Q: The target is a thymidine kinase from unclassified Bacillota, possibly just one domain of it: MRSIFFISGVFDSGKTTRLIKIFNDLPMGEAEGFACVKIYNDQQDTVGYALRRLSTNEELMFIYDKRFYDDSFEGHFEYERFVFSKNALRYVSDVIDKALKEPIIKTVFLDEIGTLELNDLGFNDILRKMIRSDKNIYLCINDRHIDDISRKYGINQYHCI

The starting binder is a nanobody: QVQLQESGGGLVQAGGSLRLSCAASGSDLSLQPVTWYRQAPGKQREWVATMFIEYPDSYASSVEGRFTLSRDNAKNTVYLQMNSLKPEDTAVYYCNLVARRREYWGQGTQVTVSS

Folding the sequences together gives this model.
């Protein structure tokens, strides 16, 4: 029986660091997923977030704070103070979709689950596929969204960690 | 420290070809996505193409079918082959990657396509 884990906490509470540590402790080659890591400028401002593919450590720019966005994404949408790359979202969806079909992959990780997904945006579609799969799943979720996310995606049994 | 250097730009007639290079030190390009951007005078920087490691390369619709990414891992270099060049391809071309919680950019190489 597969398990679903919520790595929970408030904003900036080390959830991404915990997600990466859990991934690194699993058997090599049996897991896939993405973390969102902060990107800084020379003044140490947080200008945005990159996606890090956990199996390869490849990083690709994903989110800019609007103050620092220079119209460099092909395909984007805005949500509150942030600009999101549609190309990066497609990349995540394609990689996870392939991982869900791969028998050697036992566990899948996805960071930054919250308000976008509650509004049918962001990772909504790939998250539905993950929940219907037989894979173990780790999701980083803000504490305040746990109940709404579990209800929306029909997650009846999960572990908060 | 990661450093990127573009080269291969120049003046070319419309319909011609150029090959741009992005050479790196301080980062292994065989292990990182590399993205090409361009910026025409007075315009915002725009995405051109991304070379991935284990995922198909992606191209902006304005260049798809004309531009092709490749790499030489022994030289730690990514190439952008630009064919069927048009005056609207005139721009400074930059390569970019993300590593060590930072974005890194080259200094750029000028491409000028005359009609």
């Amino acid at each position: 029986m597969r398990s679903i884990f919520f790595i929970s906490g408030v904003f900036d509470s080390g959830k991404t660091t915990r997600l990466i540590k859990i991934f690194n402790d699993l058997p090599m080659g049996e897991a896939e997923g993405f973390a969102c890591v902060k990107i800084y400028n020379d003044q140490q401002d947080t200008v945005g977030y990159a996606l890090r593919r956990l199996s390869t450590n490849e990083e690709l720019m994903f989110i800019y704070d609007k103050r620092f966005y220079d119209d460099s994404f092909e395909g984007h949408f805005e949500y509150e103070r942030f600009v999101f790359s549609k190309n990066a979202l497609r990349y995540v969806s394609d990689v996870i979709d392939k991982a869900l079909k791969e028998p050697i992959i036992k566990t899948v990780f996805l960071d930054e689950i919250g308000t976008l997904e509650l509004n049918d945006l962001g990772f909504n579609d790939i998250l539905r596929k993950m929940i219907r799969s037989d894979k173990n799943i780790y999701l980083c979720i803000n504490d305040r969204h746990i109940d709404d996310i579990s209800r929306k995606y029909g997650i009846n049994q999960y572990h908060c960690i | 420290q990661v450093q990127l250097q573009e080269s291969g730009g120049g003046l070319v007639q419309a319909g011609g070809s150029l090959r741009l290079s992005c050479a790196a030190s301080g980062s292994d390009l065989s292990l990182q996505p590399v993205t090409w951007y361009r910026q025409a005078p007075g315009k915002q920087r725009e995405w051109v193409a991304t070379m991935f490691i284990e995922y198909p390369d992606s191209y902006a619709s304005s260049v798809e079918g004309r531009f092709t990414l490749s790499r030489d891992n022994a030289k730690n270099t990514v190439y952008l082959q630009m064919n069927s060049l048009k005056p609207e391809d005139t721009a400074v071309y930059y390569c970019n990657l993300v590593a060590r919680r930072r974005e890194y950019w080259g200094q750029g190489t000028q491409v000028t396509v005359s009609s």

Where do they meet?

A: On a patch of target strands, loops and helix. The binder's CDR2 lies against target E58, L60, Y91 and D94, its CDR3 reaches target Y40, D42, E59, M61 and Y64, and its framework meets the target loop from D70 to E74. Numbering is sequential along each chain, not by an antibody scheme. All structures and effects here are computed predictions, and real binding may differ.

Q: Mutations are in the binder, and each mutant is compared with the baseline, the best design so far. Does F52→D improve binding, or is it a liability?

A: It's predicted to be a major liability, so the baseline stays. In CDR2, F52 rests against target L60 and Y91; with aspartate, the binder has no reliable placement. A small, charged side chain probably cannot cover that hydrophobic surface.

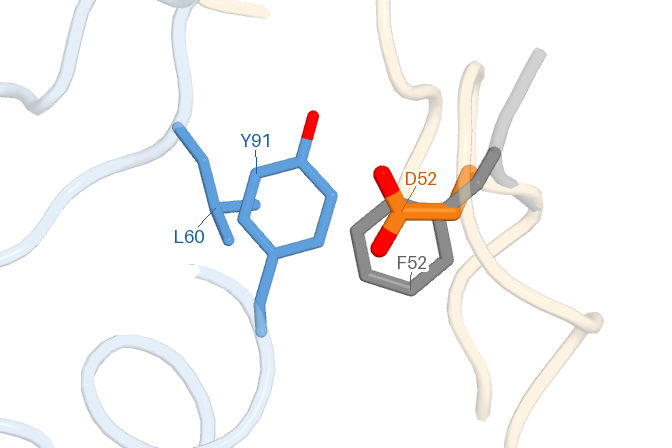
F52→D laid onto the baseline pose beside target L60 and Y91, with the old side chain gray, the new one orange and target residues blue. The close-ups each come from a single predicted structure, whose polar contacts are dashed; a bond that most other predictions lack is treated as absent in the text.

Q: Good or bad for binding: P33→W + Y55→F + Y59→T?

A: Very bad, by prediction, and none is kept. P33 in CDR1 touched target E58, Y55 in CDR2 lay against target Y91 and hydrogen-bonded to target D94, and Y59 grazed target E74. The mutant's position is uncertain. Phenylalanine lacks the hydroxyl for that bond, but any of the mutations could be responsible.

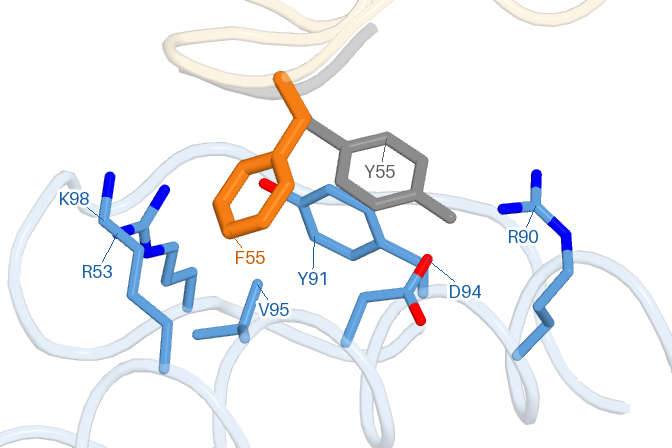
Y55→F near target Y91, D94 and V95.

Q: Does E103→M make this a better binder?

A: Yes, a better one is predicted, and it becomes the baseline. This CDR3 residue gives up its hydrogen bond to target Y64 but stays against target M61 and Y64. Those largely nonpolar neighbours probably suit methionine better than a charged glutamate. Elsewhere, binder Q44 gains a hydrogen bond to target D71, and binder R101 meets target V37.

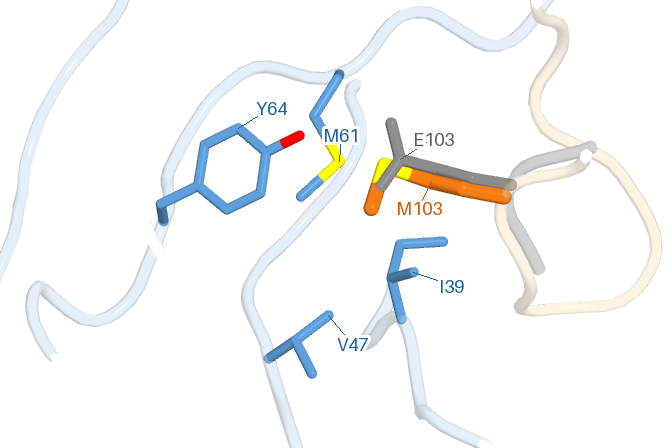
E103→M near target I39, M61 and Y64.

Q: Does F52→Y + I53→S + R102→T help binding, or hurt it?

A: It's expected to hurt badly and is dropped. F52 covered target L60 and Y91, I53 held target E58 through its backbone, and R102 in CDR3 had a salt bridge to target D42 and a hydrogen bond to the backbone of target Y40. No dependable pose remains. Threonine cannot form that salt bridge, though the blame can't be assigned.

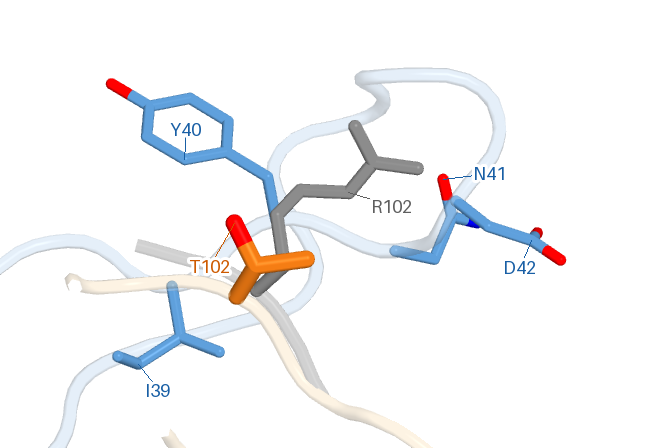
R102→T near target Y40, N41 and D42.

Q: Good or bad for binding: F52→L?

A: Bad, as modelled, so F52 stays. Leucine still touches target L60 and Y91, but the backbone hydrogen bond from binder E54 to target R53 disappears. Hydrophobicity alone seems insufficient; the broader ring may seat CDR2 better.

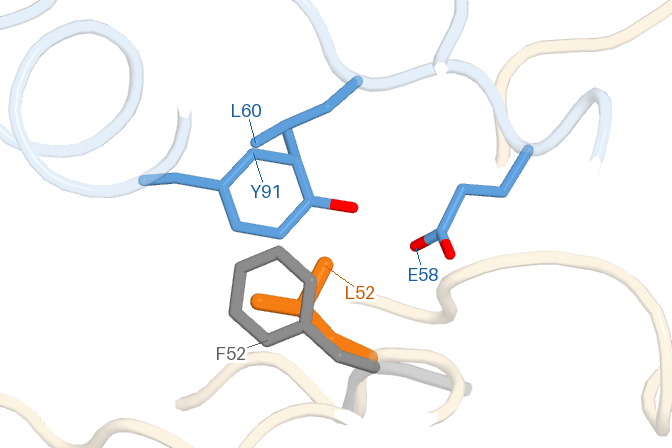
F52→L near target E58, L60 and Y91.

Q: Does T35→W + V98→H + R102→L give a better binder?

A: No, a far worse one is predicted, leaving the baseline unchanged. T35 in CDR1 had no consistent contact, V98 in CDR3 touched target I39 and E59, and R102 paired with target D42. The mutant can't be placed with confidence. Added bulk, new polarity or the missing charge could each contribute.

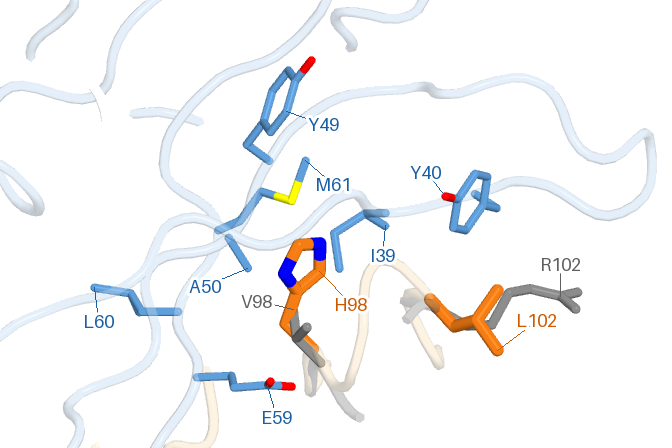
V98→H + R102→L laid onto the baseline pose near target I39, Y40 and E59.

Q: Does Y55→W improve binding, or is it a liability?

A: It's a predicted liability and isn't kept. Tryptophan retains contact with target Y91 and D94 and extends to target V95 and K98, but loses the hydrogen bond to D94. The wider contact apparently doesn't repay the loss of tyrosine's hydroxyl.

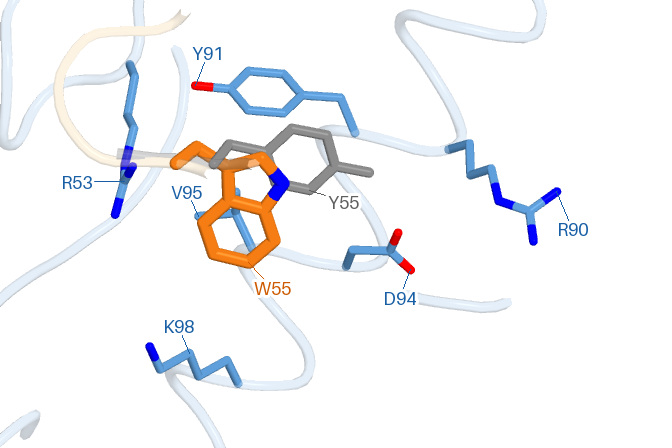
Y55→W near target Y91, D94, V95 and K98.

Q: Good or bad for binding: P33→L + F52→V + A99→M?

A: Very bad in the prediction, so the baseline holds. P33 lay against target E58 and E59, F52 against target L60 and Y91, and A99 in CDR3 just brushed target E59. No trustworthy arrangement emerges. Shrinking F52 is a plausible cause, given the leucine result, but it isn't isolated here.

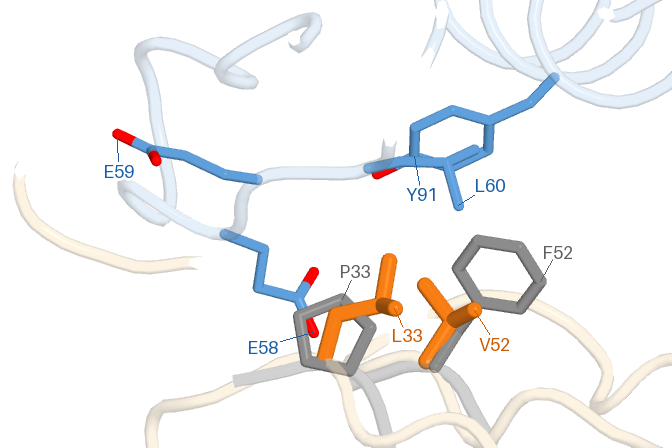
P33→L + F52→V near target E58, E59, L60 and Y91.

Q: Does T50→V make this a better binder?

A: No, it's predicted to be about the same, and T50 stays. This CDR2 threonine only grazes target L60; valine, of similar size, grazes target L60 and N87, while binder R101 loses touch with target V37. Such light contact probably leaves little to gain from replacing a hydroxyl with a methyl.

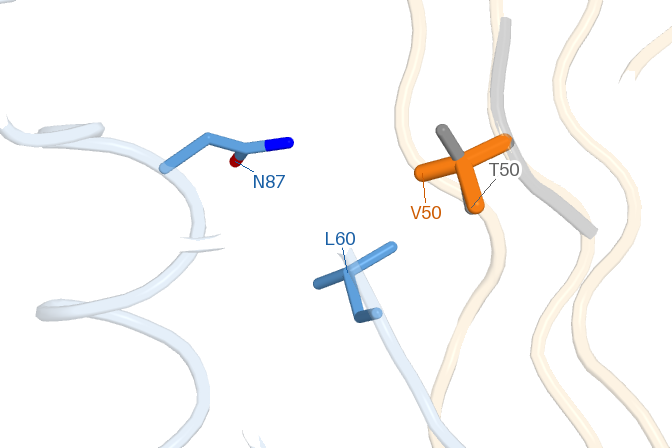
T50→V near target L60 and N87.

Q: Is P33→E + F52→Y + Y55→H an improvement or a liability?

A: A severe liability, as computed, and it's discarded. With no credible pose, the new contacts are unknown. Glutamate might be repelled by target E58 and E59, which P33 touched, while the other mutations alter the rings that met target L60, Y91 and D94. Their effects can't be separated.

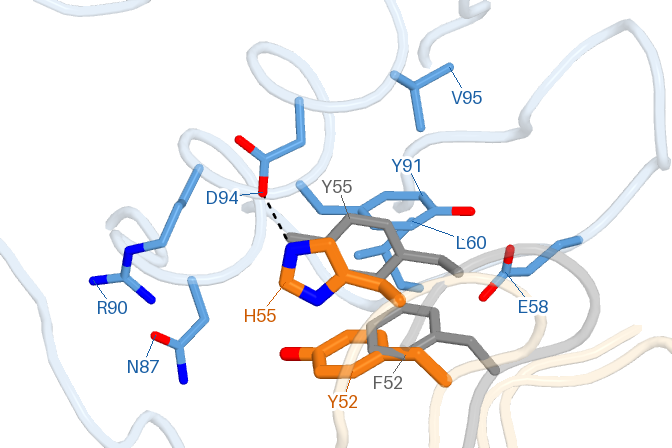
F52→Y + Y55→H near target L60, Y91 and D94.

Q: Good or bad for binding: T35→P + Y55→L + A99→R?

A: Predicted to be very bad, so nothing carries forward. T35 and A99 had little or no contact, while Y55 met target Y91 and D94. The mutant finds no convincing fit. Leucine cannot supply the hydrogen bond to D94, and proline may distort the binder's backbone, but neither is established as the cause.

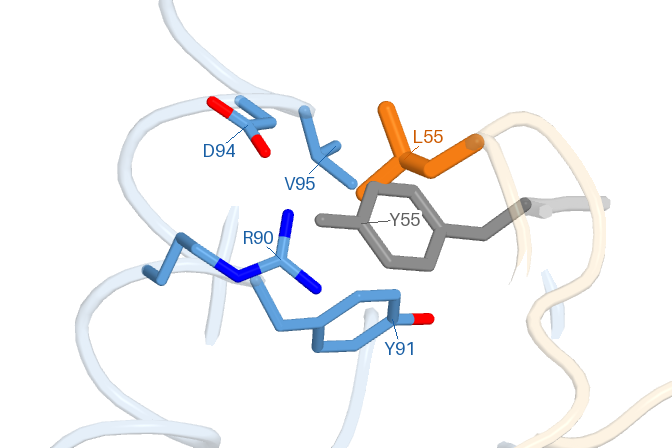
Y55→L near target Y91, D94 and V95.

Q: Does I53→V + V98→I + M103→I give a better binder?

A: Yes, by prediction, and this is the new baseline. V53 keeps the backbone hydrogen bond to target E58. I98 touches target E59, L60 and M61, where valine touched target I39 and E59, and I103 adds target I39 to M61 and Y64. Binder Q32 gains hydrogen bonds to the backbone of target N57 and E59, and binder E54 gains a backbone bond to target E58, though binder R102 loses its packing against target Y40. The isoleucines may fill this nonpolar patch better, but the credit belongs to the set.

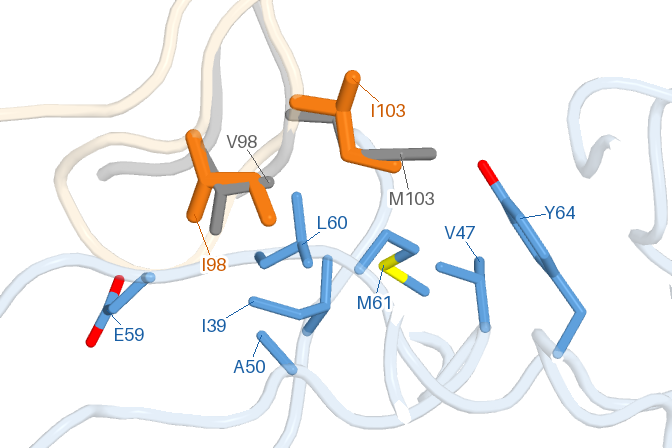
V98→I + M103→I near target I39, L60, M61 and Y64.

Q: Does E54→R improve binding, or is it a liability?

A: Neither; it's predicted to be neutral, and the baseline stays. In this CDR2 position, both residues touch target T56 and make backbone hydrogen bonds with target R53 and E58. That reliance on the backbone probably explains why reversing the charge matters so little.

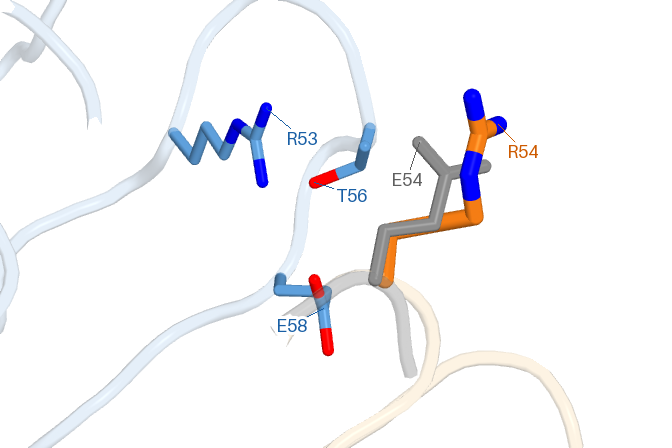
E54→R near target R53, T56 and E58.

Q: Good or bad for binding: F52→L + Y59→S + I98→R?

A: Very bad, according to the prediction, and it's set aside. F52 met target L60 and Y91, Y59 had no lasting contact, and I98 lay along target E59, L60 and M61. The mutant's placement is unresolved. F52→L was already unfavorable alone, and a charge beside L60 and M61 may add to the cost.

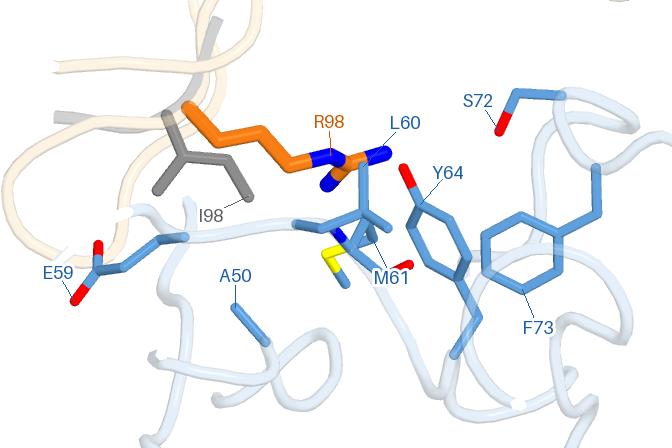
I98→R laid onto the baseline pose near target E59, L60 and M61.

Q: Does L31→K + P33→T + E54→R make this a better binder?

A: Yes, it's expected to, and it becomes the baseline. In CDR1, T33 hydrogen-bonds to target E58, where proline merely lay against E58 and E59. K31, like the leucine, only skims target E58, and R54 keeps the backbone bonds. Binder R102 regains its packing with target Y40, while binder Q32 loses its hydrogen bonds and binder R101 leaves target V37. Since E54→R was neutral alone, the new hydroxyl or extra positive charge near E58 may be helping, but neither is isolated.

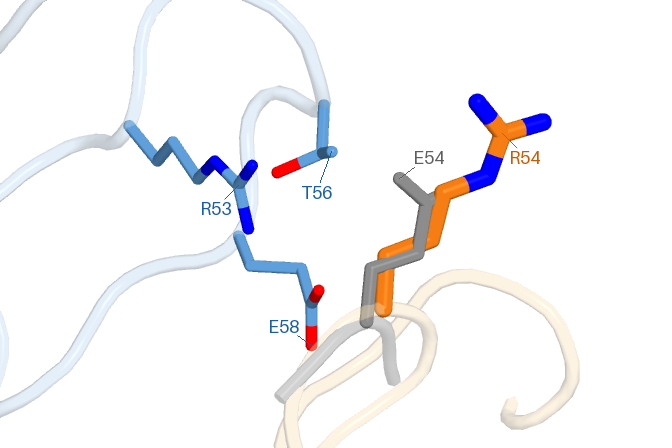
E54→R near target R53, T56 and E58.

Q: Does A99→V + R102→Y + I103→H help binding, or hurt it?

A: It's predicted to hurt and isn't kept. V99 loses alanine's faint contact with target E59. Y102 touches target Y40 and N41 and hydrogen-bonds to target Q44, but the salt bridge to target D42 is gone. H103 stays against target M61 and hydrogen-bonds to target Y64 while losing target I39. Binder S61 gains a hydrogen bond to target E74, and binder I98 leaves target L60. The new bonds apparently don't offset the lost charge pair and nonpolar contact.

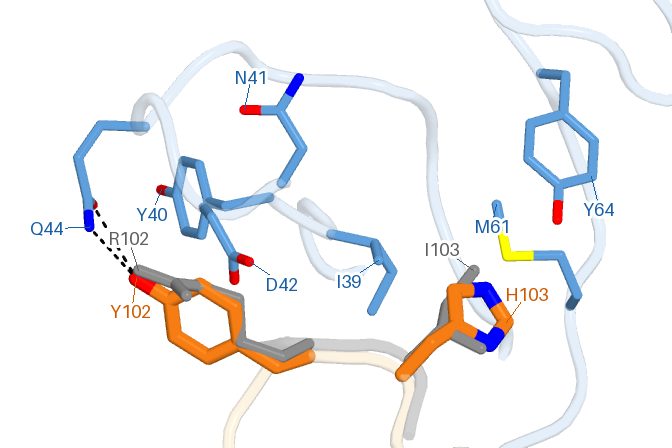
R102→Y + I103→H near target Y40, D42, Q44, M61 and Y64.

Q: Good or bad for binding: F52→M + R54→G + Y55→F?

A: Very bad, as modelled, so the baseline stands. M52 still meets target L60 and Y91, but G54 loses the contacts with target R53, T56 and E58. F55 keeps only target Y91, giving up target V95 and the bond to D94, and binder R102 loses its packing with target Y40. Glycine's flexibility may loosen CDR2, though all these mutations could contribute.

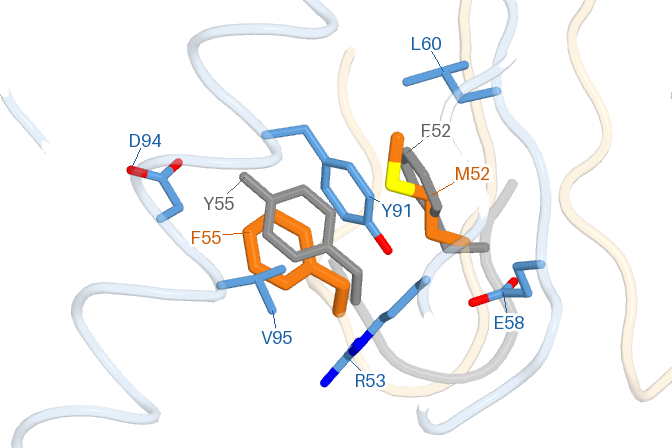
F52→M + Y55→F near target L60, Y91, D94 and V95.

Q: Does Y55→G give a better binder?

A: No, a worse one is predicted, and Y55 stays. Glycine has no side chain to meet target Y91 and V95 or bond to target D94. Binder R54 gains packing against target R53, and binder R102 against target N41, but these apparently don't compensate.

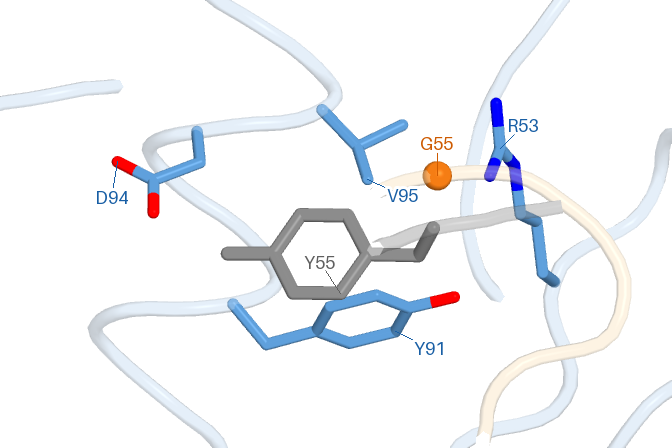
Y55→G near target Y91, D94 and V95.

Q: Which design comes out best overall?

A: The one carrying L31→K + P33→T + I53→V + E54→R + V98→I + E103→I. It's predicted to bind far better than the start, with a confidently modelled interface: QVQLQESGGGLVQAGGSLRLSCAASGSDLSKQTVTWYRQAPGKQREWVATMFVRYPDSYASSVEGRFTLSRDNAKNTVYLQMNSLKPEDTAVYYCNLIARRRIYWGQGTQVTVSS

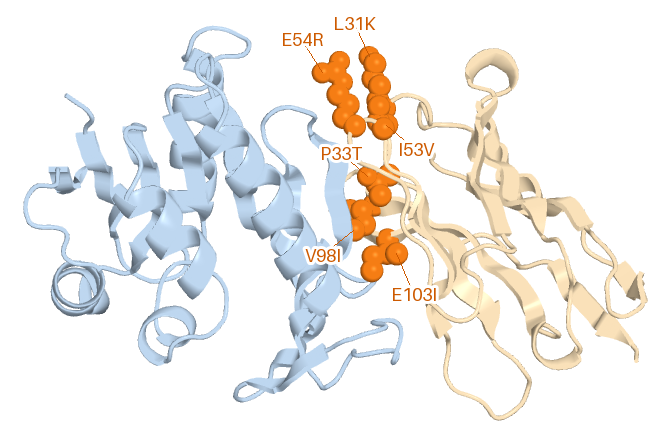
The final complex, with the target pale blue, the binder pale orange and side chains that differ from the start as orange spheres.

Q: What does this target want from a binder?

A: In CDR2, the predictions favor F52 against target L60 and Y91, and Y55 with its ring on target Y91 and its hydroxyl toward target D94. Positions 53 and 54 bond through their backbones and tolerate some side-chain change. In CDR1, they favor a design with T33 bonding to target E58.

In CDR3, they favor nonpolar side chains at 98 and 103 around target I39, L60, M61 and Y64, with R101 along target Y40 and R102 paired with target D42. Framework residues Y37, Q44, R45 and W47 hold the target loop from D70 to E74, though no mutant probes them.

They argue against a charged or smaller residue at 52, and against tryptophan or glycine at 55. Less certainly, since those mutations came in groups, they disfavor glycine at 54, polar or charged residues at 98, and giving up the positive charge at 102.